# Tuning an antibody Fv against UPF0235 protein J0J09_11950

The target was UPF0235 protein J0J09_11950 from Alphaproteobacteria, and the sequence used may represent one domain of it. The site spanned a helical face, the adjoining loops and a strand edge, mixing small and hydrophobic residues with charged ones. Every structure and binding outcome here was computed, with no laboratory measurement behind it.

Target sequence: MKPAFELRPGGVRLHIRATPNAGLDRIDGFETRDDGAAVLRVRVSAVPDKGKANAALIALLARTLGVPKSAITLVAGETARFKTLEIAGDPATLADALAHLG

Starting Fv: VH: QVQLVQSGAEVKKPGASVKVSCKASGYTFTSHFMQWVRQAPGQGLEWMGEIIPNNGDTEYTENFKDRVTMTRDTSTSTVYMELSSLRSEDTAVYYCARFEVRGYRIIGMDVWGQGTLVTVSS VL: DIQMTQSPSSLSASVGDRVTITCGASENVLNWFNWYQQKPGKAPKLLIYGASNLLDGVPSRFSGSGSGTDFTLTISSLQPEDFATYYCQNTLDDPLTFGQGTKVEIK

The predicted pose of the binder on its target:
């Protein structure tokens, strides 16, 4: 069983499913996938400019979690929909903020 | 009911510093990022940076990073912007504004302070 | 930095006119884009967020459209209280730059 986020030295690692969206970008909450892996669902624009789509994801999470944008780094995107972020900060504080997303 | 109230107008000489306060009321102070924007007479709006009231983290634009310091006092629900080494081109109205996120969606600067005129003259 | 360029820089119009203001971004901002209204001596007021969403309490004569790099604010029937300066803003990337403003004046 894979959790949606994991504590690391100096922060957390967060697993995201990006869902295409024609409206405003938003966080939808956690889901468990068919393979048992948990992810945070985020609605983002399905755009060809992947750098700008990642910027939007980072900006949304930063303002929602109360961290600066510079604290969030995209470290893996195995597919267009599944991404892994590292978020710098106090791990316990970040875990608490993430657990309250819903 | 949500309100941002700023400190009064200031007159400063070149080389001095100014510290503008912005007191928040009517909402949970630590739930929103606070922005600072300035406007020189007859000019447009210039975003200076932001502070995260919960932990005090800041982001400044390149133009101001060496001269601006933003701080907050959670016990009084107040943010401060201090600009040092003042020049005549720093004459402006300085605004604080909160950045709203609603339902985990980005809105924007929905509530602004009334503005603080800072005049830099010799 | 993303540059926001408004057109026109000023215009004169009469009550009842349809007014259109454009804003171009130097880079793609998706729909992370806002419009503000500012009257003399007052702080700016958020009108439209996410390119096309009216903030609660904003009259329905205001509308926004566009995405990416080209955005438009429309006032369908100009009212006396709409004579103001209008600013666009990028909300995607820091710095959260504003356009230079468009002043709407009485003809």
């Amino acid at each position: 069983m894979k959790p949606a986020f994991e504590l690391r030295p100096g922060g957390v690692r967060l697993h995201i499913r990006a869902t295409p969206n024609a409206g405003l970008d938003r966080i939808d909450g956690f889901e468990t996938r068919d393979d048992g892996a948990a992810v945070l669902r985020v609605r983002v624009s399905a755009v060809p400019d992947k750098g700008k789509a990642n910027a939007a994801l980072i900006a949304l999470l930063a303002r929602t979690l109360g961290v600066p944008k510079s604290a969030i780094t995209l470290v893996a995107g195995e597919t267009a929909r599944f991404k892994t972020l590292e978020i710098a900060g106090d791990p316990a504080t970040l875990a608490d903020a993430l657990a309250h997303l819903g | 009911q949500v309100q941002l109230v700023q400190s009064g107008a200031e007159v400063k000489k070149p080389g001095a510093s100014v510290k503008v306060s912005c007191k928040a009321s009517g909402y949970t102070f630590t739930s929103h990022f606070m922005q600072w924007v300035r406007q020189a007479p007859g000019q447009g709006l210039e975003w200076m940076g932001e502070i995260i009231p919960n932990n005090g983290d800041t982001e400044y634009t390149e133009n101001f990073k060496d001269r601006v310091t933003m701080t907050r006092d959670t016990s009084t629900s107040t943010v401060y912007m201090e600009l040092s080494s003042l020049r005549s081109e720093d004459t402006a109205v300085y605004y604080c504004a909160r950045f709203e996120v609603r339902g985990y969606r980005i809105i924007g600067m929905d509530v602004w302070g009334q503005g603080t005129l800072v005049t830099v003259s010799s | 930095d993303i540059q926001m360029t408004q057109s026109p820089s000023s215009l004169s119009a009469s009550v009842g006119d349809r007014v259109t203001i454009t804003c171009g971004a130097s880079e793609n901002v998706l729909n992370w884009f806002n419009w503000y209204q500012q009257k003399p001596g007052k702080a700016p007021k958020l009108l439209i967020y996410g390119a096309s969403n009216l903030l609660d309490g904003v009259p329905s004569r205001f509308s926004g459209s566009g995405s990416g790099t080209d955005f438009t604010l429309t006032i369908s029937s100009l009212q006396p209280e709409d004579f103001a300066t209008y600013y666009c803003q990028n909300t995607l990337d820091d710095p959260l730059t504003f356009g230079q403003g468009t002043k709407v004046e009485i003809k």

H: marks the antibody's heavy chain and L: its light chain, and unprefixed residues belong to the target. Numbering runs sequentially along each chain and follows no antibody scheme. Each mutant was compared with the parent sequence, meaning the best design up to that point.

## 1. H:p.Tyr104Phe/H:p.Arg105Gln/L:p.Thr91Gly

In CDR-H3, H:Tyr104 formed a backbone-to-backbone hydrogen bond with Ile27 and lay against Ile27, Thr64 and Leu101. H:Arg105 touched Leu24 and the like-charged Arg26, while L:Thr91 in CDR-L3 had no lasting target contact.

The mutant was predicted to diminish binding and was dropped. H:Phe104 kept Thr64 and Leu101 but lost Ile27, H:Gln105 touched only Leu24, and L:Gly91 made no stable contact. Glycine might have loosened CDR-L3, but no single substitution could be blamed.

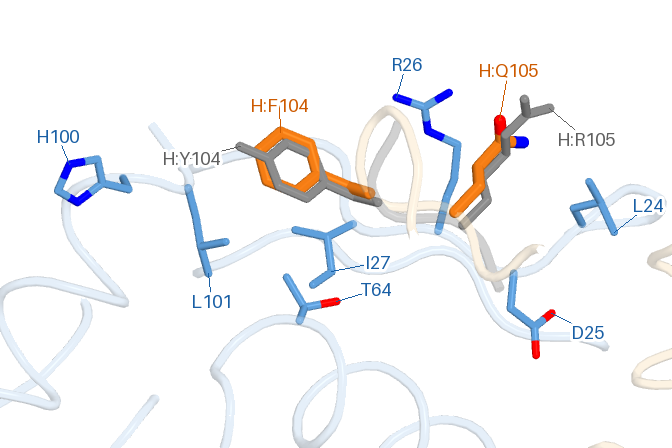
H:p.Tyr104Phe/H:p.Arg105Gln near Leu24, Arg26, Ile27, Thr64 and Leu101, with old side chains in gray, new ones in orange and target residues in blue. Dashes in these pictures mark polar contacts in a single prediction; the description keeps to bonds found in a majority of the models.

## 2. H:p.Tyr104Ala/H:p.Arg105Ser

Small residues replaced the ring beside Ile27, Thr64 and Leu101 and the arginine beside Leu24 and Arg26.

The pair was predicted to be harmless but brought no gain, so the parent sequence stayed. H:Ala104 touched only Ile27, and H:Ser105 just grazed Asp25 and Arg26. The two large side chains apparently offered little net benefit.

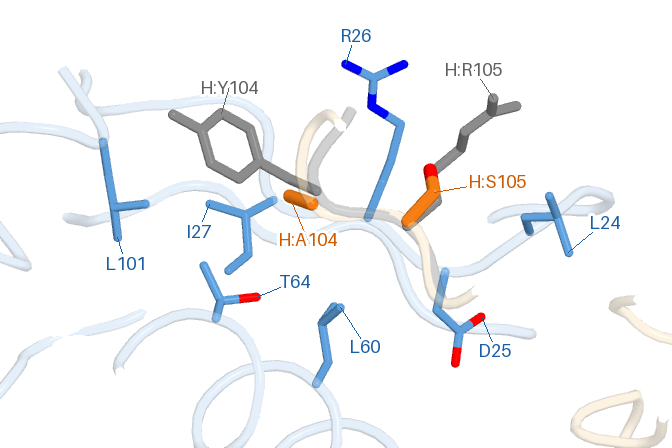
H:p.Tyr104Ala/H:p.Arg105Ser beside Asp25, Arg26 and Ile27.

## 3. H:p.Tyr104Leu/H:p.Ile106Leu

Leucine replaced both H:Tyr104, next to Ile27, Thr64 and Leu101, and H:Ile106, which rested on Leu60 and Arg63.

These substitutions were expected to reduce affinity sharply and were discarded. The complex could not be modelled reliably, leaving no contacts to interpret. Leucine branches farther from the backbone than isoleucine and may have fitted poorly against the helix, though the pair was not separated here.

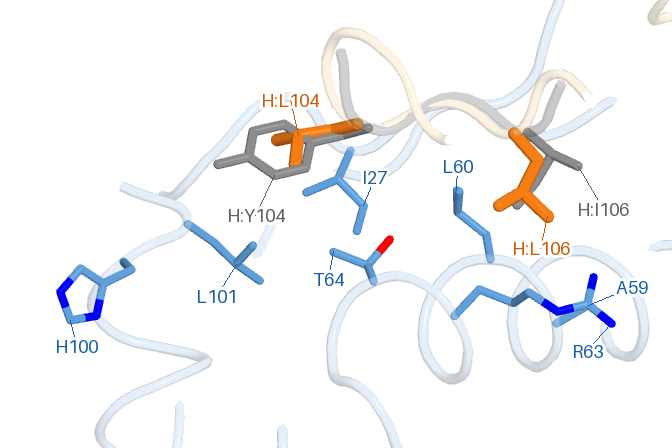
H:p.Tyr104Leu/H:p.Ile106Leu with Ile27, Leu60, Arg63 and Thr64.

## 4. H:p.Ile52Leu

H:Ile52 in CDR-H2 covered the loop formed by Gly66, Val67 and Pro68.

Its isomer was predicted to be harmful, and isoleucine was retained. H:Leu52 no longer reached Pro68, and nearby H:Phe33 lost Gly66. Since size and hydrophobicity were essentially unchanged, this patch probably selected for side-chain shape.

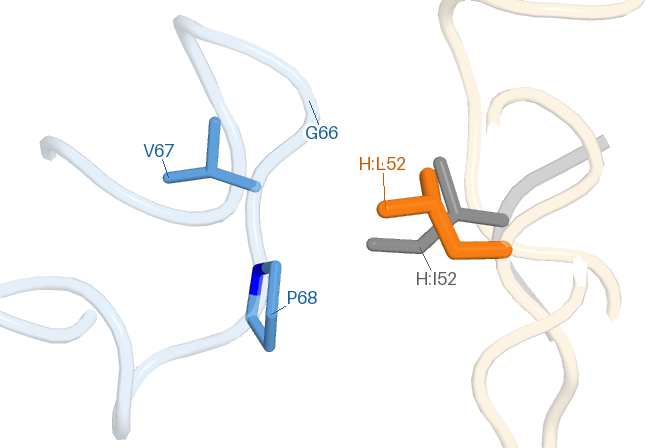
H:p.Ile52Leu against Gly66, Val67 and Pro68.

## 5. H:p.Val101Leu/L:p.Leu30Trp

H:Val101 in CDR-H3 brushed Arg63 and Thr64, and L:Leu30 in CDR-L1 sat against Val47 and Lys52.

Enlarging both was predicted to diminish binding greatly, and neither change was kept. No dependable binding arrangement emerged. Crowding was a plausible cause, but it could have arisen at either position.

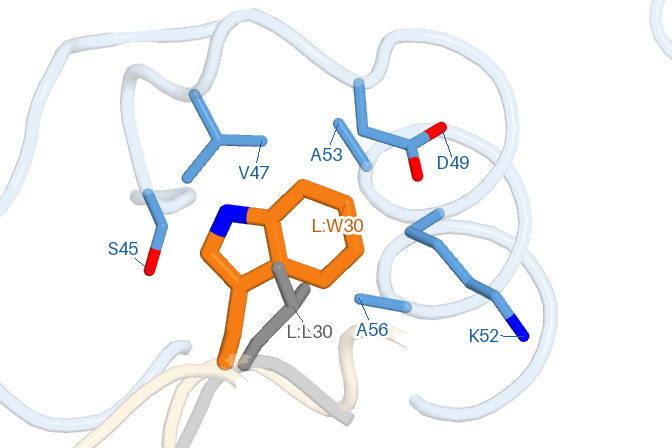
L:p.Leu30Trp, overlaid on the earlier design's pose, near Val47, Asp49 and Lys52.

## 6. H:p.Arg105Glu

This substitution reversed the charge of H:Arg105, which touched Leu24 and lay close to the positive Arg26.

It was expected to leave affinity about the same and was not adopted. H:Glu105 kept Leu24 and formed a salt bridge with Arg26. Charged groups give up favorable contacts with water when they pair, which may explain why the new bridge earned nothing.

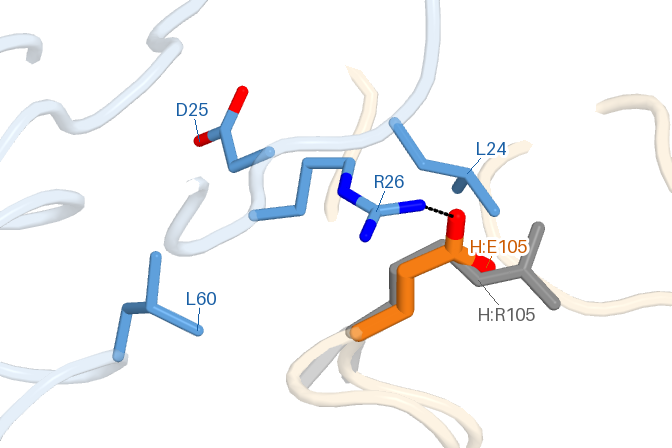
H:p.Arg105Glu beside Leu24 and Arg26.

## 7. H:p.Asp57Ser/H:p.Arg105Gln/L:p.Asp93Met

H:Asp57 in CDR-H2 skimmed Pro68, H:Arg105 faced Leu24 and Arg26, and L:Asp93 in CDR-L3 formed a salt bridge with Lys52.

Together, the substitutions were predicted to boost binding, and this mutant became the parent sequence. H:Ser57 settled against Pro68, H:Gln105 kept Leu24, and L:Met93 lay along Lys52, although L:Leu92 lost a backbone hydrogen bond to Lys69. Neutral side chains may have suited the proline ring and lysine's hydrocarbon stem. The credit belonged to the set, particularly since H:Gln105 had also appeared in mutant 1.

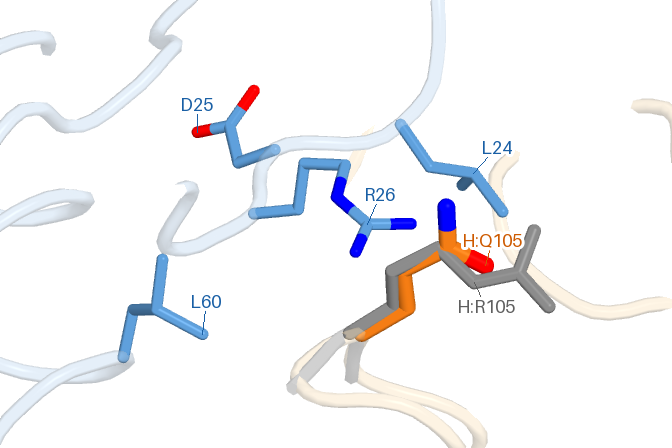
H:p.Arg105Gln near Leu24, Asp25 and Arg26.

## 8. H:p.Glu59Tyr/H:p.Tyr104Asn/L:p.Leu92Trp

In the new parent sequence, H:Glu59 in CDR-H2 was hydrogen-bonded to Ser70, and H:Tyr104 touched Ile27, Thr64 and Leu101. L:Leu92 in CDR-L3 leaned on Lys52, Ala55 and Ala56.

This combination was predicted to be very harmful and was rejected. Its placement on the target was too uncertain to show contacts. Tryptophan may have been too bulky for the helix surface, but the other substitutions could also have contributed.

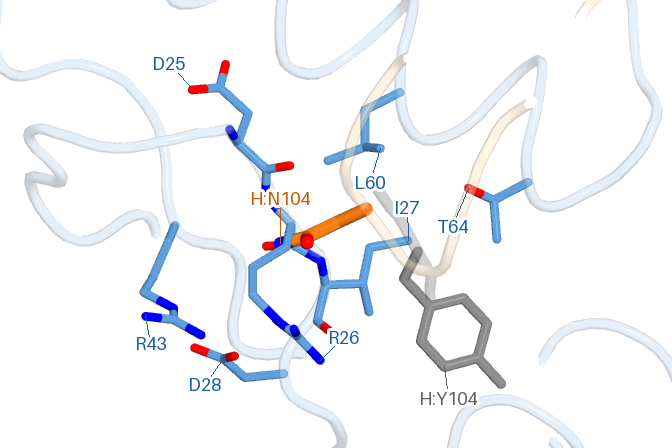
H:p.Tyr104Asn, overlaid on the earlier design's pose, near Arg26, Ile27 and Thr64.

## 9. L:p.Asp94Tyr

L:Asp94 in CDR-L3 formed a salt bridge with Lys69.

Tyrosine here was expected to reduce affinity severely, so aspartate stayed. The mutant had no trustworthy bound model. This lone substitution showed that the position was sensitive, probably because a small anion suited Lys69, though lost charge and added bulk could not be told apart.

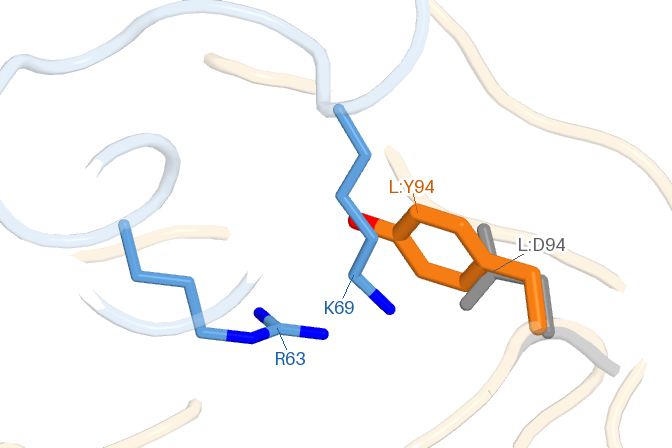
L:p.Asp94Tyr, overlaid on the earlier design's pose, with Arg63 and Lys69.

## 10. L:p.Tyr49Phe/L:p.Gly50Lys

The framework residue L:Tyr49 rested against Leu24, which L:Gly50 in CDR-L2 touched only lightly.

The prediction was for diminished binding, and the parent sequence was unchanged. L:Lys50 formed a salt bridge with Asp25 and L:Asn28 gained contact with Lys52, but L:Phe49 no longer held Leu24 and L:Trp32 lost its hydrogen bond to Asp25. The lysine may have competed with an established partner for that aspartate.

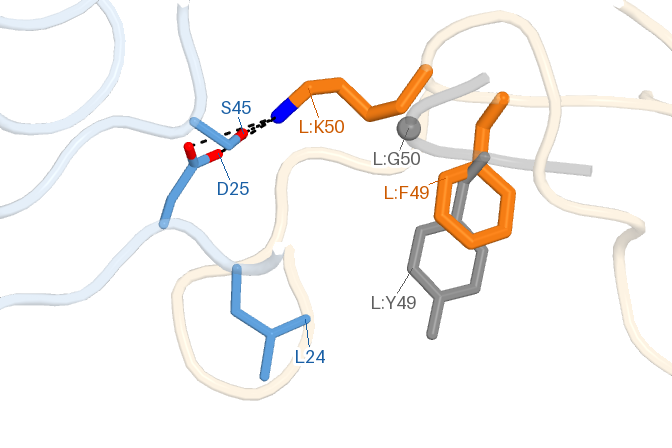
L:p.Tyr49Phe/L:p.Gly50Lys beside Leu24, Asp25 and Ser45.

## 11. H:p.Glu50Asp/L:p.Leu96Tyr

H:Glu50 in CDR-H2 formed a salt bridge with Arg63, and L:Leu96 in CDR-L3 made glancing contact with Arg63 and Lys69.

A large drop in affinity was expected for this mutant, which was set aside. Its bound geometry remained unresolved. Aspartate has less reach and tyrosine needs more room, so either might have disturbed the surroundings of Arg63.

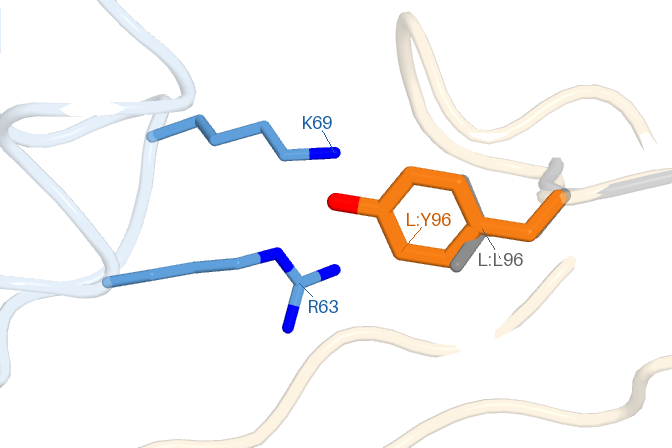
L:p.Leu96Tyr, overlaid on the earlier design's pose, near Arg63 and Lys69.

## 12. H:p.Tyr104Leu

H:Tyr104 still contacted Ile27, Thr64 and Leu101, though without its original backbone hydrogen bond.

On its own, leucine was predicted to be harmless, offering no advantage, and was not carried forward. It regained the backbone bond and touched Ile27 while giving up Thr64 and Leu101, perhaps an even trade. This suggested that mutant 3 had suffered from H:p.Ile106Leu or from the pairing, although its parent sequence differed.

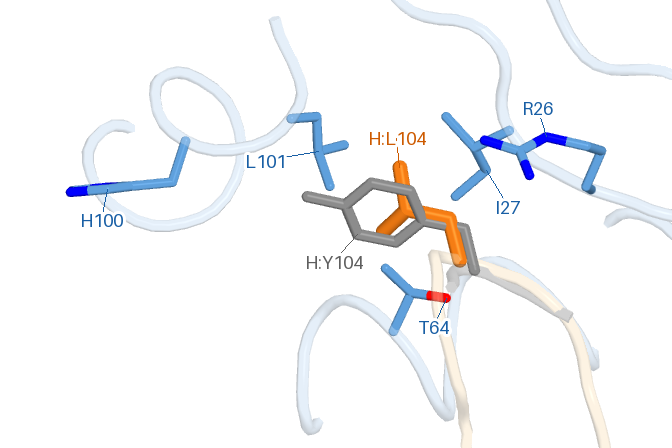
H:p.Tyr104Leu with Ile27, Thr64 and Leu101.

## 13. H:p.Tyr104Gly

Glycine removed the entire side chain that lay against Ile27, Thr64 and Leu101.

The substitution was expected to enhance affinity and entered the parent sequence. H:Gly104 made only the backbone-to-backbone hydrogen bond with Ile27, while L:Leu92 lost contact with Lys52. Leucine had formed the same bond without a gain, so the bond alone was not the explanation. Glycine's flexibility and lack of bulk may have let CDR-H3 meet the strand with less strain.

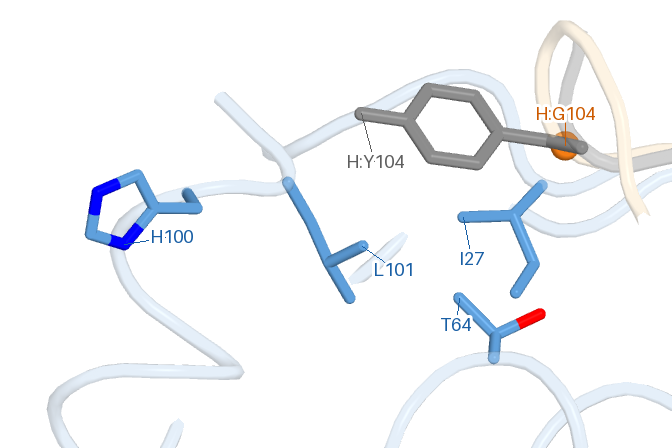
H:p.Tyr104Gly near Ile27, Thr64 and Leu101.

## 14. H:p.Ser57Tyr/H:p.Ile106Ala

H:Ser57 now only grazed Pro68, while H:Ile106 pressed against Leu60 and Arg63.

This pair was predicted to be helpful, and both substitutions were carried forward. H:Tyr57 lay against Pro68, and H:Ala106 lightly touched Leu24, Leu60 and Arg63. H:Gln105 gained a hydrogen bond to the Leu24 backbone and L:Asn31 gained contact with Leu24, while H:Glu50 lost its salt bridge with Arg63.

Aromatic rings often sit well on proline, and alanine may have made room for the loops to settle, but neither substitution was tested alone. The Arg63 salt bridge appeared dispensable in this setting.

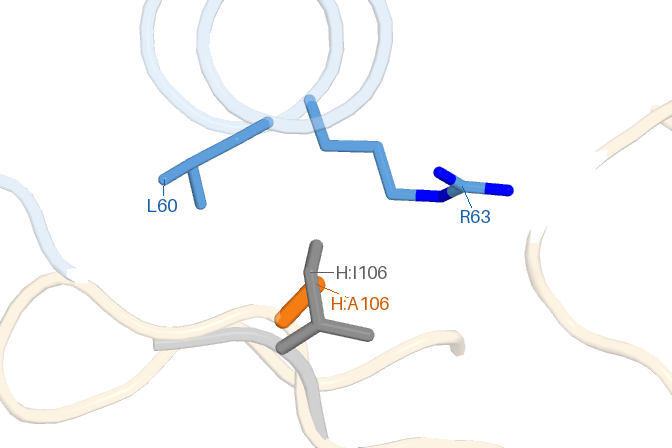
H:p.Ile106Ala beside Leu60 and Arg63.

## 15. L:p.Asn28Pro/L:p.Leu30Met

In CDR-L1, the backbone of L:Asn28 was hydrogen-bonded to Lys52, and L:Leu30 touched Val47 and Lys52.

The two changes were predicted to diminish binding and were not kept. L:Pro28 preserved the hydrogen bond, but L:Met30 held only Val47. L:Asn31 gained a hydrogen bond to Ser45, while H:Gln105 lost its bond to Leu24. A poorer fit around Lys52 or a stiffer loop could have been responsible.

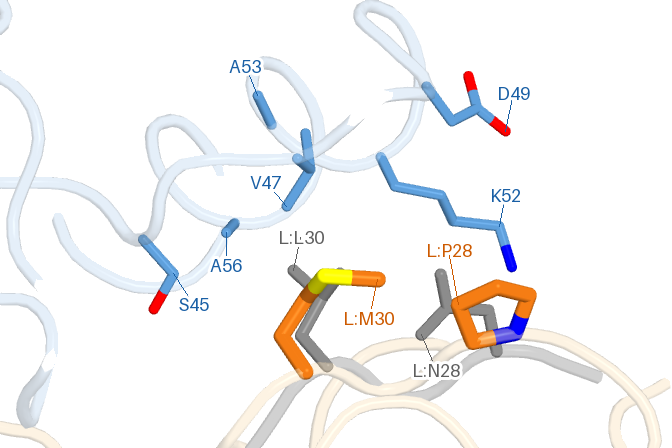
L:p.Asn28Pro/L:p.Leu30Met near Ser45, Val47 and Lys52.

## 16. H:p.Gln105Tyr

H:Gln105 touched Leu24 and Arg26 and was hydrogen-bonded to the Leu24 backbone.

Predicted binding hardly moved with tyrosine, so glutamine remained. H:Tyr105 touched both residues without the hydrogen bond, and L:Asn53 took over contact with Leu24 from L:Asn31. Like the serine and glutamate results, this pointed to a tolerant position.

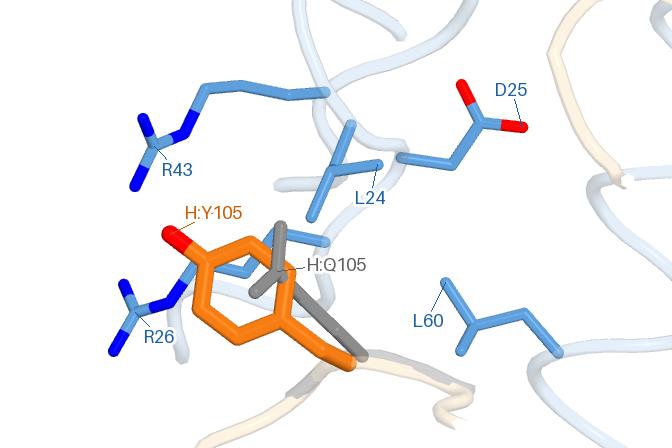
H:p.Gln105Tyr beside Leu24 and Arg26.

## 17. H:p.Tyr57Lys

The ring of H:Tyr57 rested on Pro68.

Lysine was expected to reduce affinity, and tyrosine was retained. H:Lys57 still touched Pro68 and L:Leu92 regained Lys52, but H:Gln105 lost its hydrogen bond to Leu24. A flexible, charged chain was probably a poorer partner for proline than a flat ring.

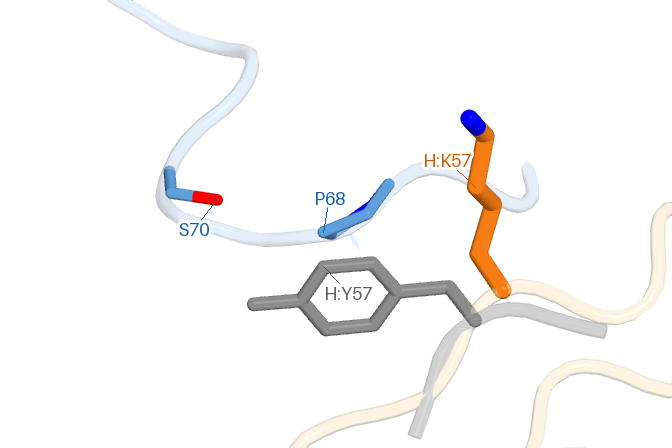
H:p.Tyr57Lys with Pro68 and Ser70.

## The final design

The best design was mutant 14, which differed from the start by H:p.Asp57Tyr/H:p.Tyr104Gly/H:p.Arg105Gln/H:p.Ile106Ala/L:p.Asp93Met. It was predicted to bind far better than the starting Fv, with a confidently modelled interface.

Final Fv: VH: QVQLVQSGAEVKKPGASVKVSCKASGYTFTSHFMQWVRQAPGQGLEWMGEIIPNNGYTEYTENFKDRVTMTRDTSTSTVYMELSSLRSEDTAVYYCARFEVRGGQAIGMDVWGQGTLVTVSS VL: DIQMTQSPSSLSASVGDRVTITCGASENVLNWFNWYQQKPGKAPKLLIYGASNLLDGVPSRFSGSGSGTDFTLTISSLQPEDFATYYCQNTLMDPLTFGQGTKVEIK

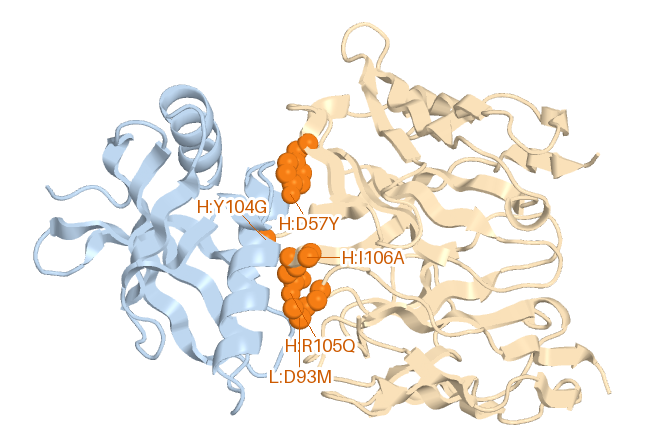
The whole final complex, with the target in pale blue, the binder in pale orange and side chains that differ from the start as orange spheres.

## What this target wants from a binder

Along the Leu24 to Ile27 stretch, the predictions favored backbone contact, with glycine at H:104 bonding to Ile27 and H:Gly103 to Arg26. Alanine at H:106 was favored as part of a pair, and H:105 accepted varied side chains. On the Gly66 to Pro68 loop, they favored isoleucine at H:52 and tyrosine over lysine at H:57.

In the light chain, they favored a small acid at L:94 facing Lys69, and retained L:Glu27, L:Leu30 and L:Met93 around Lys52. L:Trp32 spanned Asp25 and the helix, L:Tyr49 covered Leu24, and H:Phe33 and H:Phe99 flanked Arg63, though these aromatic residues were never varied alone.

The predictions argued against leucine at H:52 and tyrosine at L:94. Less directly, they warned against leucine at H:106 and large rings at L:30, L:92 or L:96. New salt bridges to Arg26 or Asp25 came with no predicted gain, so good shape and close backbone contact appeared to be better guides than adding charge pairs.